# Edits to an antibody Fv against Trichinella LAMTOR5

The starting design is a 230-residue antibody Fv modeled against late endosomal/lysosomal adaptor and MAPK and MTOR activator 5 (LAMTOR5) from Trichinella.

Target sequence: MEKLFLEKFSEICGSHGITGCLCADQQGLCVAANGDLTNKNTAEITRLYHLACTLDPNNGDKPKVLLEHGSESLFITQVDQLTVAFKR

Starting design: VH: QVQLVQSGAEVKKPGSSVKVSCKASGYSFSYRHLHWVRQAPGQGLEWIGWIVAKFKNTEYNEKFKGKATITADESTNTAYMELSSLRSEDTAVYYCARREYGIGLDYWGQGTLVTVSS VL: DIQMTQSPSTLSASVGDRVTITCRSSQSLLNYYGNNNLEWYQQKPGKAPKLLIYKASNLQSGVPARFSGSGSGTEFTLTISSLQPDDFATYYCFQTRFDDLTFGQGTKVEVK

A model of the two together, with the target as the first chain:
Amino acid sequence: MEKLFLEKFSEICGSHGITGCLCADQQGLCVAANGDLTNKNTAEITRLYHLACTLDPNNGDKPKVLLEHGSESLFITQVDQLTVAFKR
Amino acid sequence: QVQLVQSGAEVKKPGSSVKVSCKASGYSFSYRHLHWVRQAPGQGLEWIGWIVAKFKNTEYNEKFKGKATITADESTNTAYMELSSLRSEDTAVYYCARREYGIGLDYWGQGTLVTVSS
Amino acid sequence: DIQMTQSPSTLSASVGDRVTITCRSSQSLLNYYGNNNLEWYQQKPGKAPKLLIYKASNLQSGVPARFSGSGSGTEFTLTISSLQPDDFATYYCFQTRFDDLTFGQGTKVEVK
């Protein structure tokens, strides 16, 4: 399953309109980064996602975080135990 | 069944370069970190950097930026580390190691001795 | 840069002894998931290192139960409850919390 997810992640990273992508494991170590997102963005992205989780502790579903800034956006989610971000 | 097989020992002169290979089998090479670690004679372990072959993202120990270049070839499941401008202080055994998600460096190559002699 | 300091640098012990090795980091290794990004490795002369403990306290598959890890934040301990002949080796802690992944300087456990 993890291999299939990472293949899908790679496909999305190449999608039209995606300017950056990042994937981190549950230790916060960067697994993948491409484009406008780099390994250096791992700590803050994972921290933002963790903070979002603390706002919704009892719902069972993992939150999704969308940050918008002008024409750019950053989407952060979790799949299995990987934190995943896409920038466009 | 995970296996990492490194290229053989090298003897080099100061100022030259060397490229060590690490051929992986038995796991999804393209999607795991492949790390390089060195150990000078009688010394401890020193982390050099890692690569994820699919995305070509890398991270380096600051000490080795400009000294080491880590690359990978998905078609051969092989990672490479090139050391430039070799000095006698670069004499060491160089290991490659695979990192498993959420765990650590659970499989290591056999090591490659690089000797730099004047 | 993060500093990783092990103590002692060398430890003399006999078979059957309880052995304790300490690793200190200059910054907390506790991540936002509640895991400590600290691993322990064993290395014997002429051999590649072997992973023993991950996330500070999780025993790697195939590692004997006499090995255990504890600690959180900036101070961590590797314990061998009853030293065996196979355990004479050098032990390294390794941090993965920050980009500059770092080994401790090592602790050599040698026969008394």

Numbering is sequential along each chain and follows no antibody convention. All structures and effects on binding are computed, and none has been tested by experiment.

The Fv sits over the target's D25–C30 loop, with heavy H33, heavy CDR3 and light CDR1 forming hydrogen bonds to it. Heavy CDR2 covers the adjoining target strand around A32, while heavy Y31 and F55 lie against the helix bearing target K3 through S10. Elsewhere, the Fv reaches the target's helical residues N39, K40 and H50. Each variant is made from, and compared with, the best design so far, called the template.

## Heavy CDR2 and the target's central loop

The first variant is heavy H33N/N57D. Heavy H33 rests on target L29 and hydrogen-bonds to the C30 backbone, while heavy N57 contacts target A32 and hydrogen-bonds to N39. The pair is predicted to weaken binding greatly, and the Fv cannot be placed reliably. Losing the histidine ring or the asparagine's hydrogen-bond donor could be responsible.

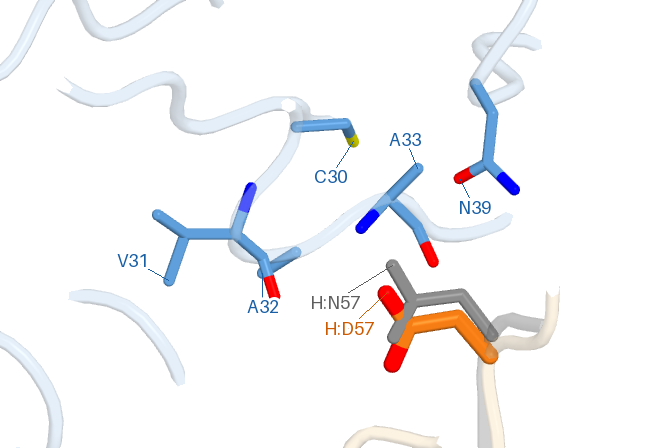
Heavy N57D is overlaid on the template's pose near target A32 and N39, with the old side chain gray, the new one orange and target residues blue. Here and below, any dashes link polar atoms that lie close in one sampled model; a bond that most other predictions lack is treated as absent in the text.

Heavy W50T/F55L replaces two aromatic residues, W50 against target C30 and N39, and F55 against target F9, S10 and A32. Predicted binding is much weaker. No dependable pose emerges, and the smaller side chains plausibly leave too much surface uncovered.

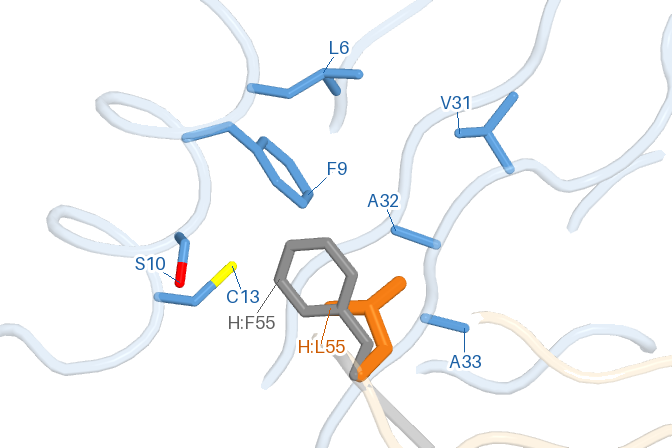
Heavy F55L is overlaid on the template's pose beside target F9, S10 and A32.

Light N31E alters a residue that hydrogen-bonds to the backbone of target Q27. Binding is predicted to stay about the same, and the edit is not kept. The glutamate only grazes Q27. Heavy V52 and N57 gain contacts with target V31, while heavy W50 loses target N39 and light Y33 loses target Q26. The original hydrogen bond appears dispensable.

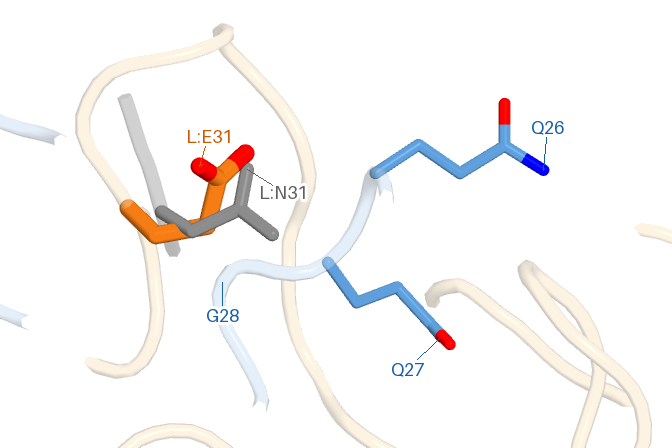
Light N31E is shown with target Q26, Q27 and G28.

Heavy F55L alone changes the ring that meets target F9, S10 and A32. This edit is predicted to weaken binding severely. The resulting pose is uncertain, but hydrophobicity alone seems insufficient here: leucine probably lacks the reach and flat face needed to span the target's helix and strand.

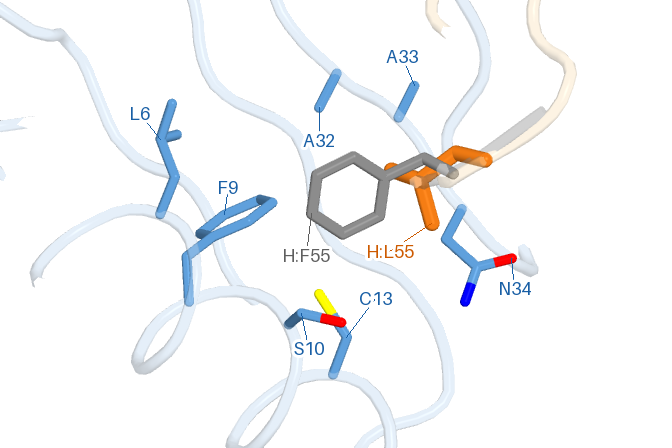
Heavy F55L appears among target L6, F9, S10 and A32.

Heavy F55I with light N31F changes that same ring and the asparagine bonded to the target Q27 backbone. A large loss of binding is predicted, with no reliable placement. Isoleucine may share leucine's shortcomings, although the bulky light-chain edit could also contribute.

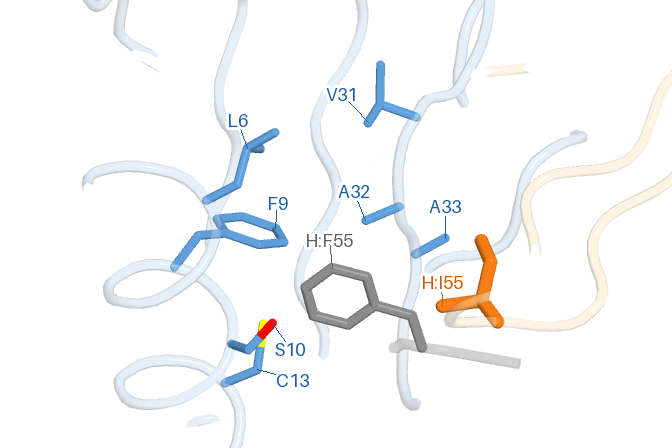
Heavy F55I is drawn with target F9, S10, V31 and A32.

## Heavy CDR1, heavy CDR3 and the flanking helices

Heavy S28Q lengthens a side chain that only brushes target K3. Predicted binding is essentially unchanged, so the template stays. The glutamine settles against K3, but heavy Y31 loses contact with target E7, perhaps offsetting the gain.

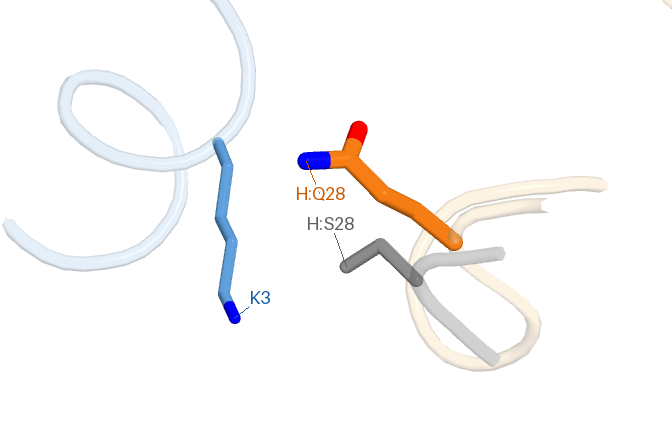
Heavy S28Q is shown beside target K3.

In heavy Y101H/G102K, the original tyrosine lies against target E2, L6 and V31, and the glycine backbone hydrogen-bonds to target D25. The variant is predicted to weaken binding. Its contacts cannot be assigned with confidence; histidine may cover less nonpolar surface, or lysine may crowd a turn suited to glycine.

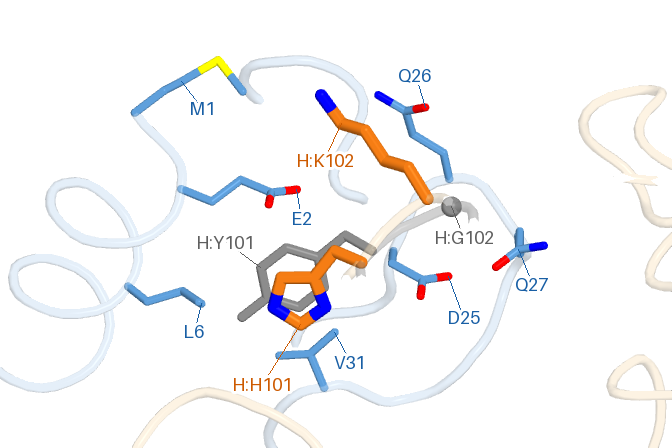
Heavy Y101H/G102K appears with target E2, L6, D25 and V31.

Heavy E59Q is next paired with light Y32L. Heavy E59 makes a hydrogen bond to target N39 and a salt bridge to K40, while light Y32 leans on target H50 and bonds to it through its own backbone. Modeled binding falls sharply, and the pose is unresolved. Either the lost charge or the lost ring could matter.

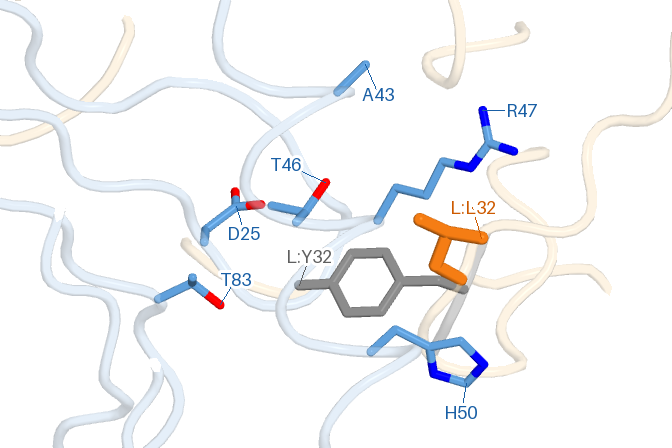
Light Y32L is drawn near target T46, R47 and H50.

## The light-chain loops and neighboring heavy-chain contacts

Light R97H changes a CDR3 residue with no persistent target contact. The edit is predicted to strengthen binding and enters the template. The histidine makes no lasting contact either, and the salt bridge from heavy E59 to target K40 disappears. The contacts do not explain the gain, though they suggest that this bridge is not essential.

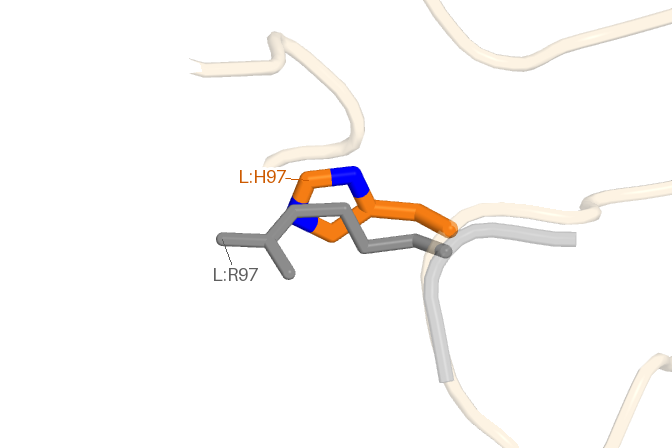
Light R97H is shown with no target residue close enough to draw.

Light N31G removes a side chain that now only skims target Q26 and Q27. Predicted binding holds level, and the edit is not carried forward. Glycine has no stable contact, and heavy I103 loses its backbone bond to target Q27, while light Y33 gains target H50 and light F98 gains target A43. As with glutamate, the asparagine seems replaceable.

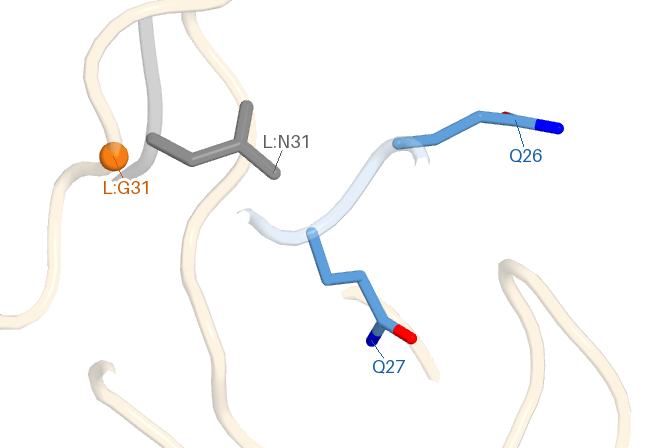
Light N31G appears beside target Q26 and Q27.

Heavy F55I with light Y32A replaces the ring against target F9, S10 and A32 and the ring now against target R47 and H50. Together they are predicted to weaken binding greatly. No trustworthy pose remains, possibly because both flanks lose aromatic support, but the cost of light Y32A alone is unknown.

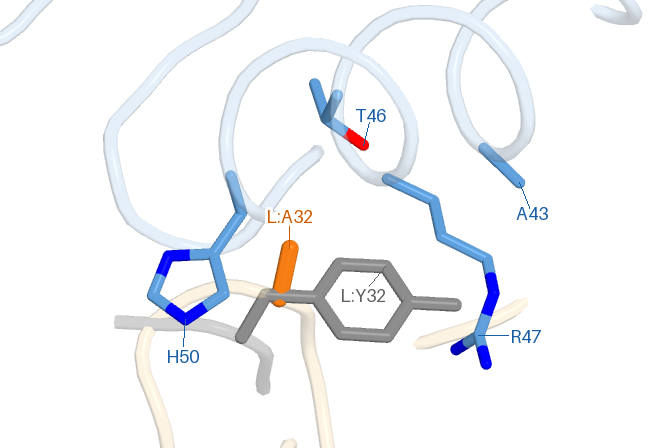
Light Y32A is shown with target A43, T46, R47 and H50.

Heavy R99Y/I103V edits two residues that hydrogen-bond to target Q27, the isoleucine through its backbone; the arginine also rests on target L29. No appreciable change in binding is predicted, and the template is retained. Tyrosine preserves both arginine contacts and adds a hydrogen bond to target D25, whereas valine scarcely reaches Q27. Light T96 gains a bond to target Q27 as light K55 loses contact with it. A positive charge at heavy 99 thus appears unnecessary.

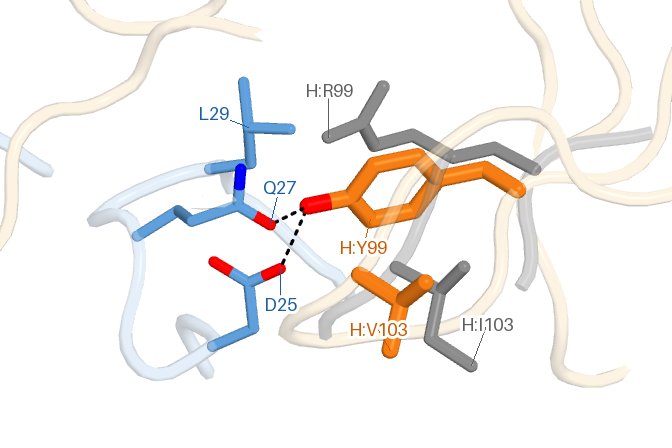
Heavy R99Y/I103V is drawn with target D25, Q27 and L29.

Heavy F55L/G102I changes the phenylalanine on target F9, S10 and A32 and a glycine now in marginal contact with target D25 and Q27. Binding is expected to be far weaker, and the Fv has no well-defined placement. The earlier result for heavy F55L alone could account for this, leaving the effect of isoleucine unclear.

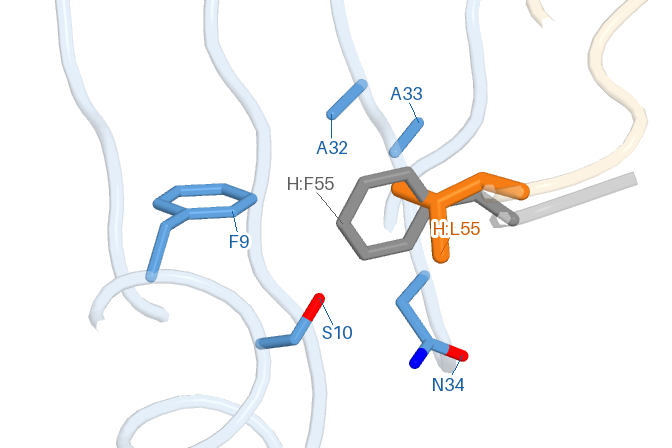
Heavy F55L appears near target F9, S10, A32 and A33.

Light T96I/F98Y alters a threonine at the fringe of target Q27 and L29 and a phenylalanine with no consistent target contact. The pair is predicted to strengthen binding greatly, and both edits join the template. Light I96 now presses against target L29, and light Y98 against target G28 and A43. Heavy Y31 gains a hydrogen bond to target E7, and heavy H33 and W50 gain contact with target V31 and C30 respectively, while heavy W50 and E59 release target N39. Fuller nonpolar enclosure of the target loop is a likely reason, though neither edit is tested alone.

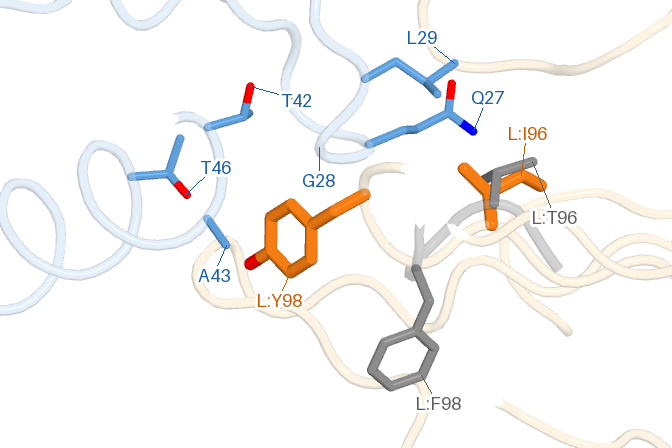
Light T96I/F98Y is shown with target Q27, G28, L29 and A43.

Heavy Y31W with light N37W introduces two tryptophans. Heavy Y31 lies along target K3, L6 and E7 and hydrogen-bonds to E7, while light N37 contacts target Q27 and bonds to its backbone. The prediction is much weaker binding, so neither edit is kept. Both tryptophans retain their neighbors, and light W37 still hydrogen-bonds to target Q27, but the original bonds to E7 and the Q27 backbone are gone. Light Y32 gains target T46, whereas heavy F55 loses target L6 and V31 and heavy G102 loses its backbone bond to target Q27. The larger rings may shift the Fv out of its close fit.

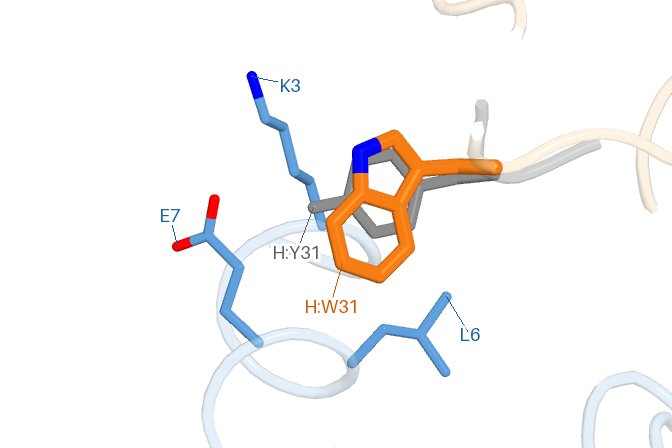
Heavy Y31W is drawn beside target K3, L6 and E7.

## The interface as a whole

The best design carries light T96I/R97H/F98Y with an unchanged heavy chain. It is predicted to bind far more strongly than the starting design, and its interface is modeled with confidence.

Final design: VH: QVQLVQSGAEVKKPGSSVKVSCKASGYSFSYRHLHWVRQAPGQGLEWIGWIVAKFKNTEYNEKFKGKATITADESTNTAYMELSSLRSEDTAVYYCARREYGIGLDYWGQGTLVTVSS VL: DIQMTQSPSTLSASVGDRVTITCRSSQSLLNYYGNNNLEWYQQKPGKAPKLLIYKASNLQSGVPARFSGSGSGTEFTLTISSLQPDDFATYYCFQIHYDDLTFGQGTKVEVK

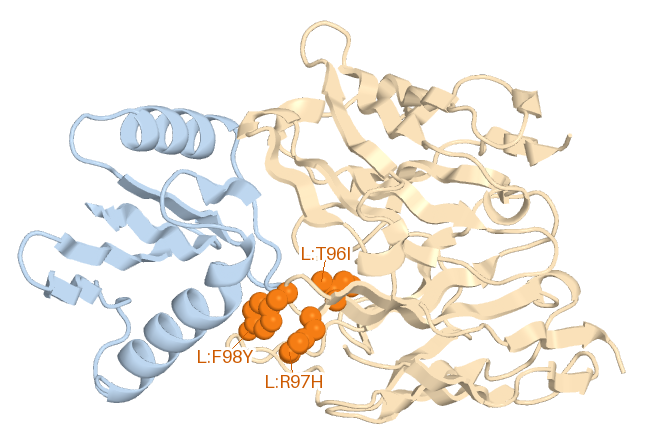
The final complex is shown with the target pale blue, the Fv pale orange and the side chains that differ from the start as orange spheres.

The predictions favor a binder that encloses the target's central loop with two kinds of chemistry. Around target G28 and L29 they favor close packing, supplied by isoleucine at light 96 together with tyrosine at light 98, alongside heavy H33, heavy R99 and light L101. Target Q26 and Q27 take hydrogen bonds from compact polar residues such as light N35 and N37 and from the heavy CDR3 backbone. Histidine is preferred to arginine at light 97, presumably for an indirect reason.

Beside the loop, the clearest predicted requirement is phenylalanine at heavy 55, between the target's helix and strand; every variant with leucine or isoleucine there fares far worse. Keeping the rings of heavy Y31, H33, W50 and Y101 and light Y32, along with heavy N57 and G102, is also prudent, although that evidence comes only from paired edits. Heavy 28, 99 and 103 and light 31 tolerate some substitution without predicted benefit. Overall, the predictions favor adding contact around target G28 and L29, and disfavor shrinking the aromatic contacts or placing tryptophans at both heavy 31 and light 37.